The target is a bacterial DUF1036 domain-containing protein.

Target sequence: MLKFVNATTQDIWVSYMFYSPDVCSDEGGNWQAIGWYHMAPGGSTVPYANDLDDVHNRYWCYYAENADRSVVWAGPYSVYAPENGAAFNRCYQIGDTASRIIGMRLFDVGDNDNFTMTLTR

Starting nanobody, numbered sequentially along the chain: QVQLQESGGGLVQAGGSLRLSCAASGSTSRIFEMGWYRQAPGKEREFVAAITIHGLMAYADSVKGRFTISRDNAKNTVYLQMNSLKPEDTAVYYCAVRLSGSSGYDYWGQGTQVTVSS

Computed backbone of the complex, before any changes:
Amino acid sequence: MLKFVNATTQDIWVSYMFYSPDVCSDEGGNWQAIGWYHMAPGGSTVPYANDLDDVHNRYWCYYAENADRSVVWAGPYSVYAPENGAAFNRCYQIGDTASRIIGMRLFDVGDNDNFTMTLTR
Amino acid sequence: QVQLQESGGGLVQAGGSLRLSCAASGSTSRIFEMGWYRQAPGKEREFVAAITIHGLMAYADSVKGRFTISRDNAKNTVYLQMNSLKPEDTAVYYCAVRLSGSSGYDYWGQGTQVTVSS
């Protein structure tokens, strides 16, 4: 499983992305982005419940923000997400006019079947 | 060891296009990311674009919307399509390779000159 832990004093919304060439072919960029998952202060979420090894790629991505976007956990890989914060499940390169761009951050889960990402200030 | 062969540089008028290629050979199984840097005379080397083996792409703000990076995984070759070229894009363009687990680029090409005339 992939678990996120909110070790901050703020409400946090997280989205994640994983290698998914069967669902998101070359036209979709071979990666699948899913969000938003809300965490109250001190809360947690498990957005991906299966063994991480089932993805056959140790590299994953996430993006997280607080309510006013004054604090973000971001990286360089641009992804389309709904501007209004609605739930989404999209291929990496697919967006629309109601989208905003978020910057996904890469991380390495190693050879683990389970991984916890703890967000700190 | 990884060897990098760049091609596609040259002289082009402003508003024109060029396509750079970089082929990697040798011990390529650990390549995680391939990319392009550029260096203009009297300036520091700057990031242009990069692509991972799994297709994640990053661009410098100065080239977004004009340049497109792509990769042929079977050939370990990266391409940089450069459109709407400006005189400010004039530089030596270097191919670079990052291995998995590295924090920086491990191998560099010799560079190819791109000159954009007004």

Nothing here was measured: every structure and every effect on binding is a model's prediction.

Q: Does the His54Tyr variant of the starting design lose affinity for the target?

A: No, it is predicted to gain affinity. In the binder's CDR2, His54 rests against target Tyr19, Trp31 and Asn57. Tyrosine keeps that packing and the backbone hydrogen bond with Trp31, gives up a hydrogen bond to Asn57, and reaches Tyr59. The larger ring probably suits this aromatic patch well enough to repay the lost bond. This variant becomes the reference, the design to mutate and compare against.

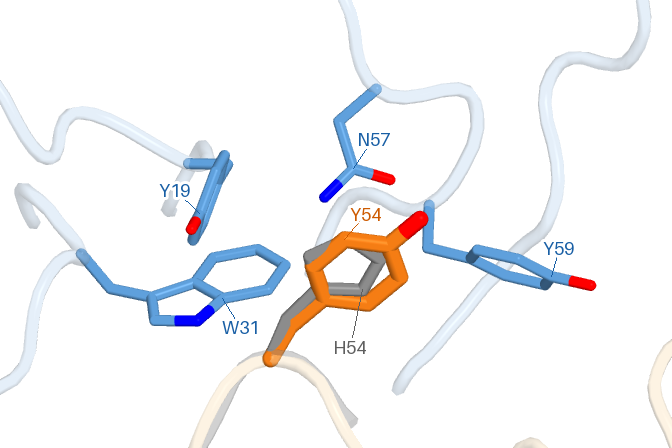
His54Tyr beside target Tyr19, Trp31, Asn57 and Tyr59, with the old side chain gray, the new one orange and target residues blue. Here and below, any dashes link polar atoms that lie close in one sampled model; the discussion ignores those that don't recur across predictions.

Q: Should we expect Met57Phe to leave binding intact, or change it?

A: Change it for the worse, the model says. This CDR2 position keeps its backbone hydrogen bond with target Tyr92, the new ring lies against Tyr92 and Gln93, and binder Gly101 gains a backbone hydrogen bond with target Tyr59. Those gains do not explain the loss. Met57 stays.

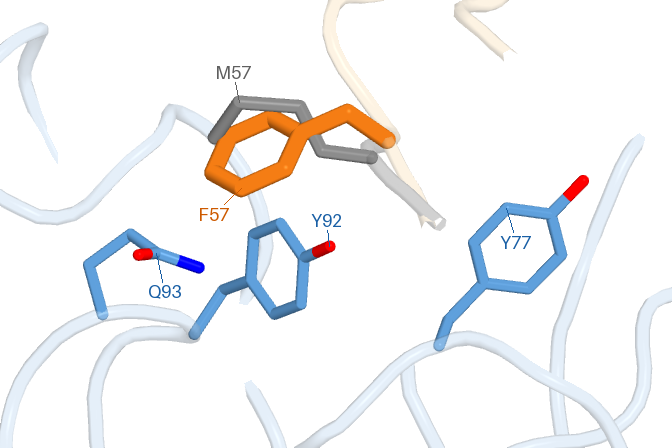
Met57Phe with target Tyr77, Tyr92 and Gln93.

Q: If we make Leu56Ile, do we lose affinity?

A: Yes, predicted affinity falls sharply. Leu56 in CDR2 nestles against target Trp31, Tyr77 and Tyr92, whereas the isoleucine variant cannot be placed reliably on the target. Isoleucine is equally large but branches closer to the backbone, so shape probably matters here as well as hydrophobicity.

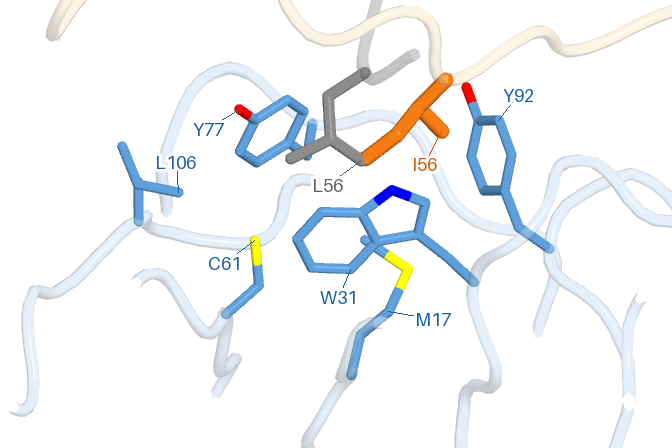
Leu56Ile among target residues including Trp31, Tyr77 and Tyr92.

Q: Briefly: Gly101Phe and binding?

A: It improves predicted binding. Gly101 in CDR3 only grazes target Tyr59, while phenylalanine lies against Tyr59, Leu106 and Phe107, all on strands. Covering this hydrophobic surface seems to outweigh a lost hydrogen bond between binder Ser100 and target Tyr59. This is the new reference.

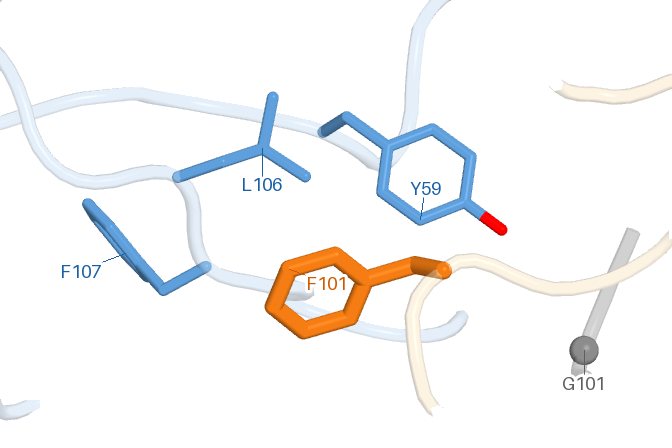
Gly101Phe with target Tyr59, Leu106 and Phe107, the old binder laid onto the new pose.

Q: What's the likely effect of Phe32Tyr, Gly55Asn and Phe101Ile together?

A: Likely a large loss in binding. In CDR1, Tyr32 keeps target Tyr59 but loses Leu106. Ile101 loses target Phe107, and Asn55 in CDR2 merely brushes target Asn30 and Tyr92. Thinner hydrophobic packing is a plausible cause, though no single mutation can be blamed.

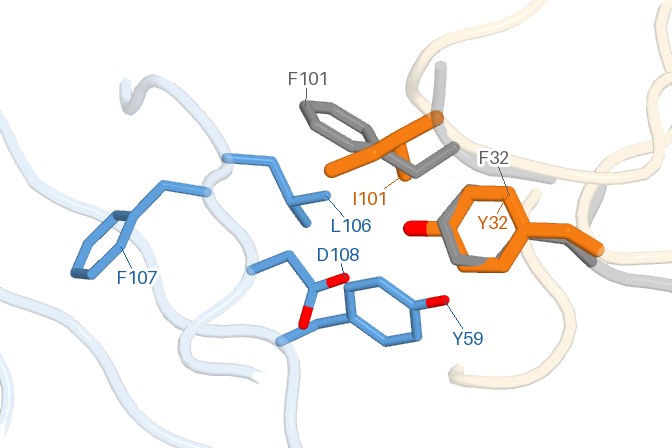
Phe101Ile and Phe32Tyr with target Tyr59, Leu106, Phe107 and Asp108.

Q: Any binding benefit from Arg30Ser?

A: No predicted benefit, and no harm. Neither side chain at this CDR1 position makes lasting contact with the target, which may be why the positive charge is dispensable. The reference keeps Arg30.

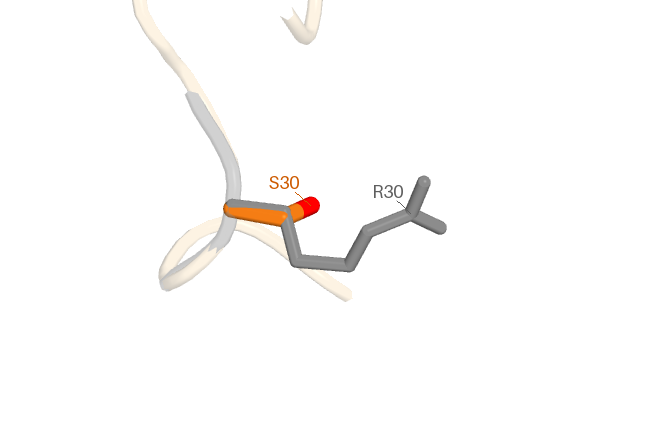
Arg30Ser, with no target residue near enough to draw.

Q: Does the Met57Leu variant lose affinity?

A: Yes, the model has it losing affinity. In the current reference, Met57 also leans on target Gln93. Leucine keeps the backbone hydrogen bond with Tyr92 but loses that contact. Since phenylalanine touched Gln93 and also fared worse, methionine's slender, flexible shape may matter more than the contact itself.

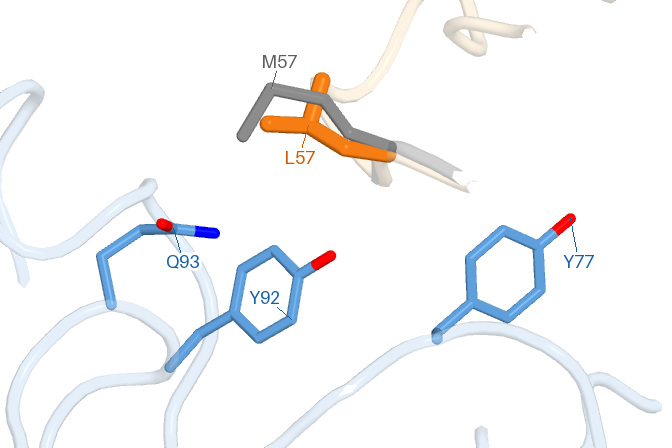
Met57Leu with target Tyr77, Tyr92 and Gln93.

Q: Should we expect Thr52Pro to leave binding intact, or change it?

A: Expect a change, much for the worse. Thr52 makes only glancing contact with target Tyr77 in the reference, yet with proline no dependable binding pose emerges. Proline restricts the backbone and lacks an amide hydrogen, so it may distort CDR2.

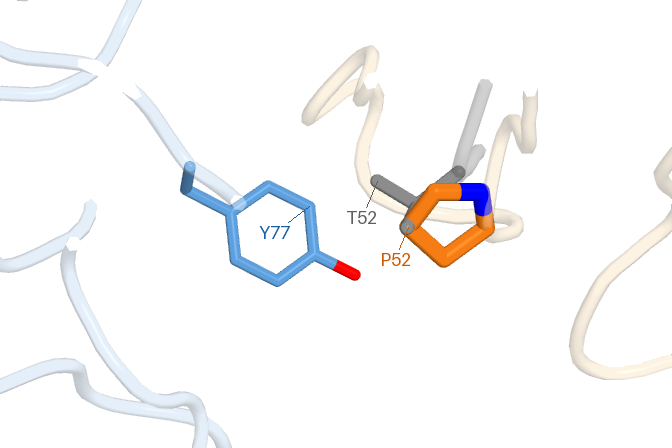
Thr52Pro beside target Tyr77.

Q: If we make Tyr54Asp, Met57Leu and Phe101Gly, do we lose affinity?

A: Yes, modelled affinity drops steeply, and the variant has no trustworthy pose. It removes the rings that meet target Tyr59 and its neighbours, and repeats a leucine substitution that already fared worse. We cannot divide the damage among the three.

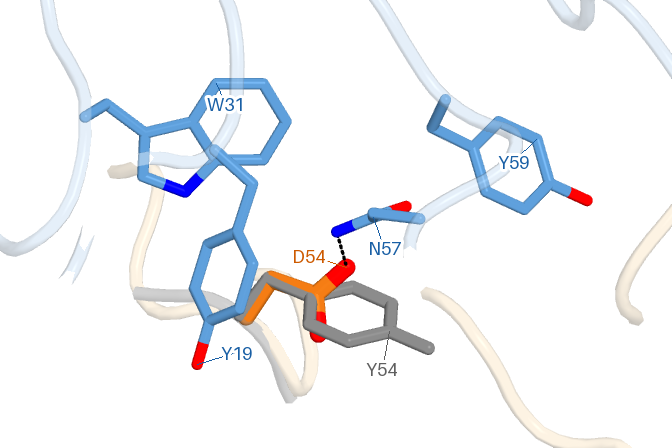
Tyr54Asp with target Tyr19, Trp31, Asn57 and Tyr59.

Q: Briefly: Thr52Arg, Gly55Thr and Phe101Trp, and binding?

A: They badly impair predicted binding, leaving the model unsure where the nanobody sits. Each adds bulk: near target Tyr77, near Tyr92, and against Tyr59, Leu106 and Phe107, respectively. Crowding is possible, but none of these mutations is tested alone.

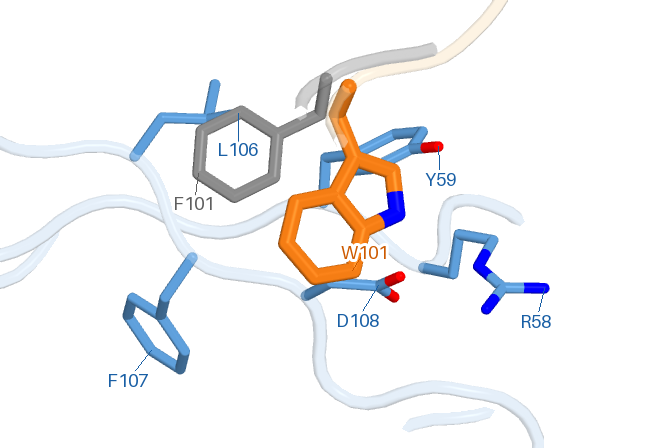
Phe101Trp near target Tyr59, Leu106 and Phe107, the variant laid onto the earlier design's pose.

Q: What's the likely effect of Tyr54Asp alone?

A: Likely a large loss in binding. This mutation is enough by itself to leave the pose uncertain. Aspartate is short and charged, so it probably cannot cover target Tyr19, Trp31 and Tyr59 as tyrosine does, and burying it there would cost it its surrounding water.

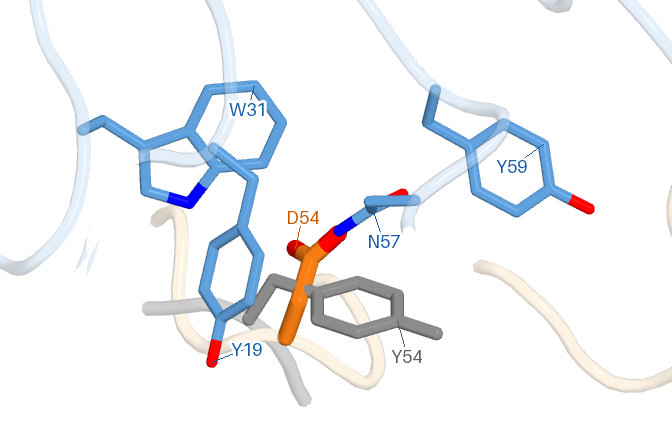
Tyr54Asp on its own, with target Tyr19, Trp31, Asn57 and Tyr59.

Q: Any binding benefit from Ile53Arg, Arg98Lys and Ser102Glu?

A: Yes, a predicted benefit. Position 53 lies in CDR2 and the others in CDR3, and none holds a steady contact with the target before or after. The contacts therefore do not explain the gain. Altered loop shape or charge might, but the credit belongs to the set. All three enter the reference.

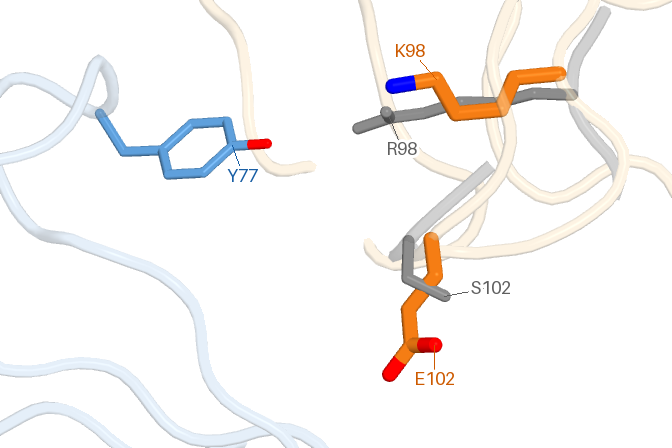
Arg98Lys and Ser102Glu, with target Tyr77.

Q: Does the variant with Phe32Arg, Tyr54Lys and Leu56Phe lose affinity?

A: Yes, predicted affinity is heavily reduced, with no convincing pose. Positive charges replace the rings that meet target Tyr59, Leu106 and Trp31, and a bulkier side chain replaces the leucine against Trp31, Tyr77 and Tyr92. Any of these could spoil the hydrophobic fit.

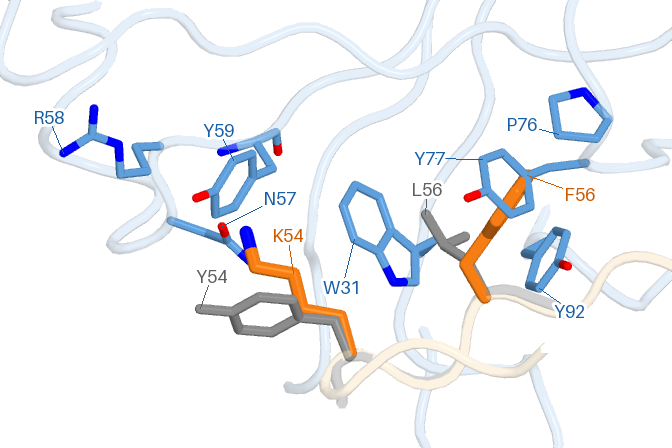
Tyr54Lys and Leu56Phe near target Trp31, Tyr59, Tyr77 and Tyr92, the variant laid onto the earlier design's pose.

Q: Should we expect Glu33Met, Thr52Tyr and Met57Trp to leave binding intact, or change it?

A: The prediction is a large change for the worse, and the complex cannot be modelled with confidence. Binder Glu33, in CDR1, and Thr52 only skim target Tyr77, while Met57 meets Tyr92 and Gln93. There may be no room for the big new rings, though the loss of glutamate could also matter.

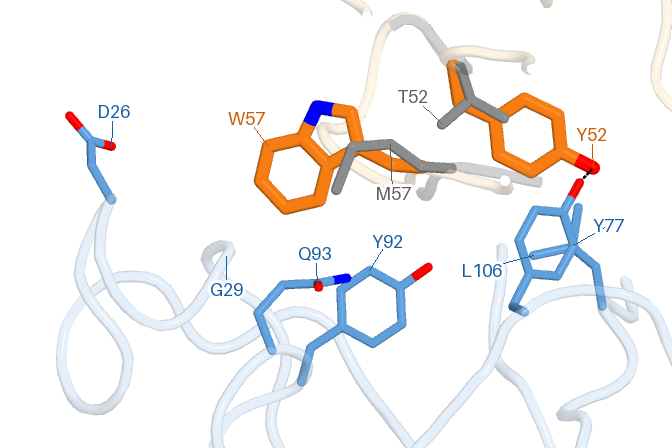
Met57Trp and Thr52Tyr among target residues including Tyr77, Tyr92 and Gln93.

Q: If we make Asp106Ser in the binder, do we lose affinity?

A: No, computed affinity is about the same. This CDR3 position has no persistent target contact with either residue, so its negative charge seems unimportant for binding. The reference keeps Asp106.

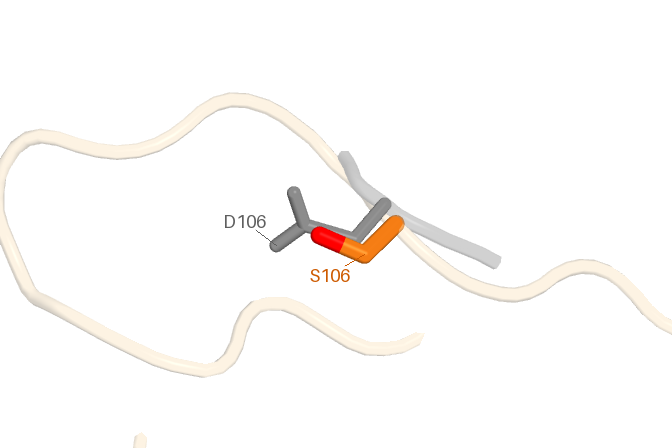
Binder Asp106Ser, with no target residue near enough to draw.

Q: Briefly: Glu33Phe and binding?

A: It severely impairs modelled binding. Glu33 touches target Tyr77 only lightly, and phenylalanine makes no stable contact at all. So small a difference does not account for so large a loss. Perhaps the glutamate supports the binder's own loops.

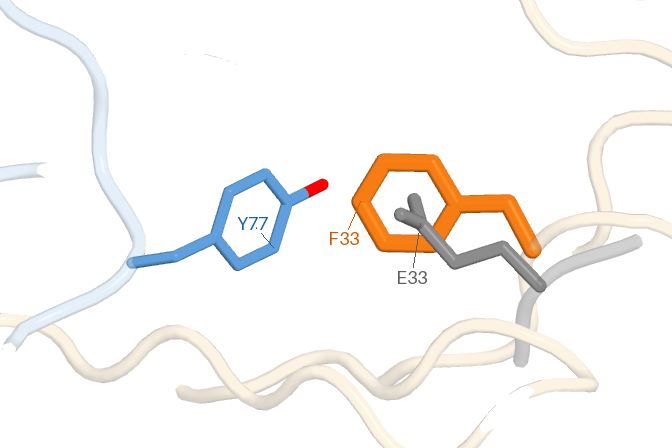
Glu33Phe beside target Tyr77.

Q: What's the likely effect of Gly55Val, Met57Ser and Ala58Trp?

A: Likely a major loss in binding, with no reliable placement on the target. In CDR2, Ala58 fits against target Pro76 and Tyr77, where tryptophan may be too big. Serine shortens the side chain that meets target Gln93, and valine restricts a flexible backbone near Tyr92. Their separate effects are unknown.

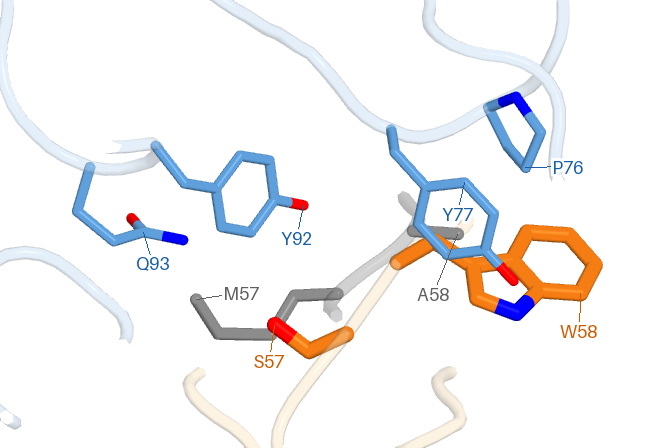
Met57Ser and Ala58Trp with target Pro76, Tyr77, Tyr92 and Gln93.

Q: Any binding benefit from Leu56Lys, Met57Val and Ala58Ile?

A: None. They are a serious predicted liability, and the pose is left unresolved. Lysine brings a charge to the position among target Trp31, Tyr77 and Tyr92, while valine and isoleucine add branching beside the backbone that bonds with Tyr92. Either could hurt, and this variant cannot separate them.

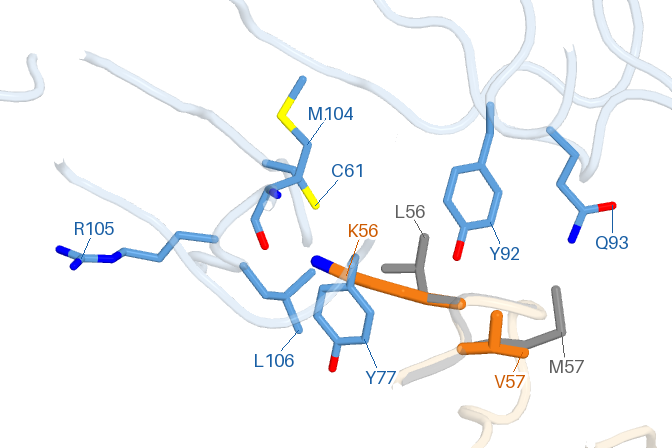
Leu56Lys and Met57Val near target Tyr77, Tyr92 and Gln93, the variant laid onto the earlier design's pose.

Q: Does the Gly104Glu variant lose affinity?

A: No, predicted affinity is preserved. Neither residue at this CDR3 position engages the target consistently, which probably explains why added size and charge are tolerated. The reference keeps Gly104.

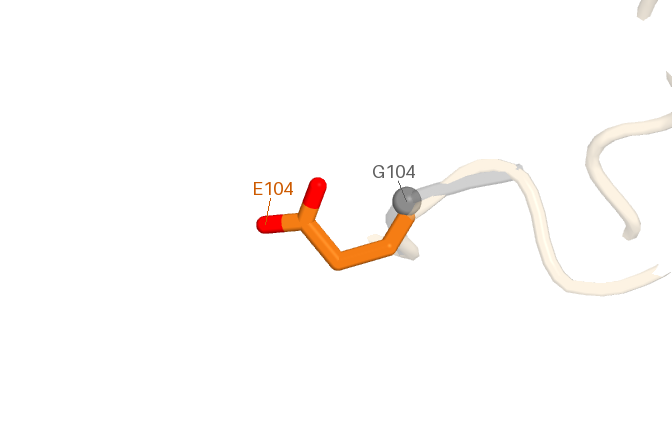
Gly104Glu, with no target residue near enough to draw.

The best design carries Ile53Arg, His54Tyr, Arg98Lys, Gly101Phe and Ser102Glu. Its predicted binding is far better than the start's, and its interface is modelled with confidence.

Final sequence: QVQLQESGGGLVQAGGSLRLSCAASGSTSRIFEMGWYRQAPGKEREFVAAITRYGLMAYADSVKGRFTISRDNAKNTVYLQMNSLKPEDTAVYYCAVKLSFESGYDYWGQGTQVTVSS

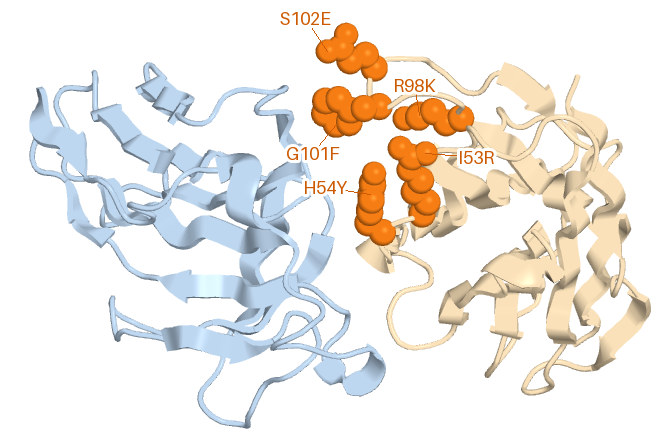
The whole final complex, target pale blue and binder pale orange, with side chains that differ from the start as orange spheres.

The predictions favor a binder that covers this target's aromatic surface with well-fitted, largely hydrophobic side chains. Binder position 54 wants a ring such as tyrosine against target Tyr19, Trp31, Asn57 and Tyr59. Phenylalanines at binder positions 32 and 101 share target Tyr59 and Leu106, and in the final model Phe101 meets Asp108 in place of Phe107. Binder Leu56 fits against target Trp31, Tyr77 and Tyr92, flexible Met57 lies on Gln93 with a backbone hydrogen bond to Tyr92, and small Ala58 sits against Pro76 and Tyr77.

On the binder, the predictions argue against aspartate at 54, isoleucine at 56, phenylalanine or leucine at 57, proline at 52 and phenylalanine at 33. Added charge or bulk at the contact positions often fares poorly, though much of that evidence comes from combined mutations. Positions 30, 104 and 106 tolerate the changes tried, while Arg53, Lys98 and Glu102 are favored as a set despite making no steady contact with the target.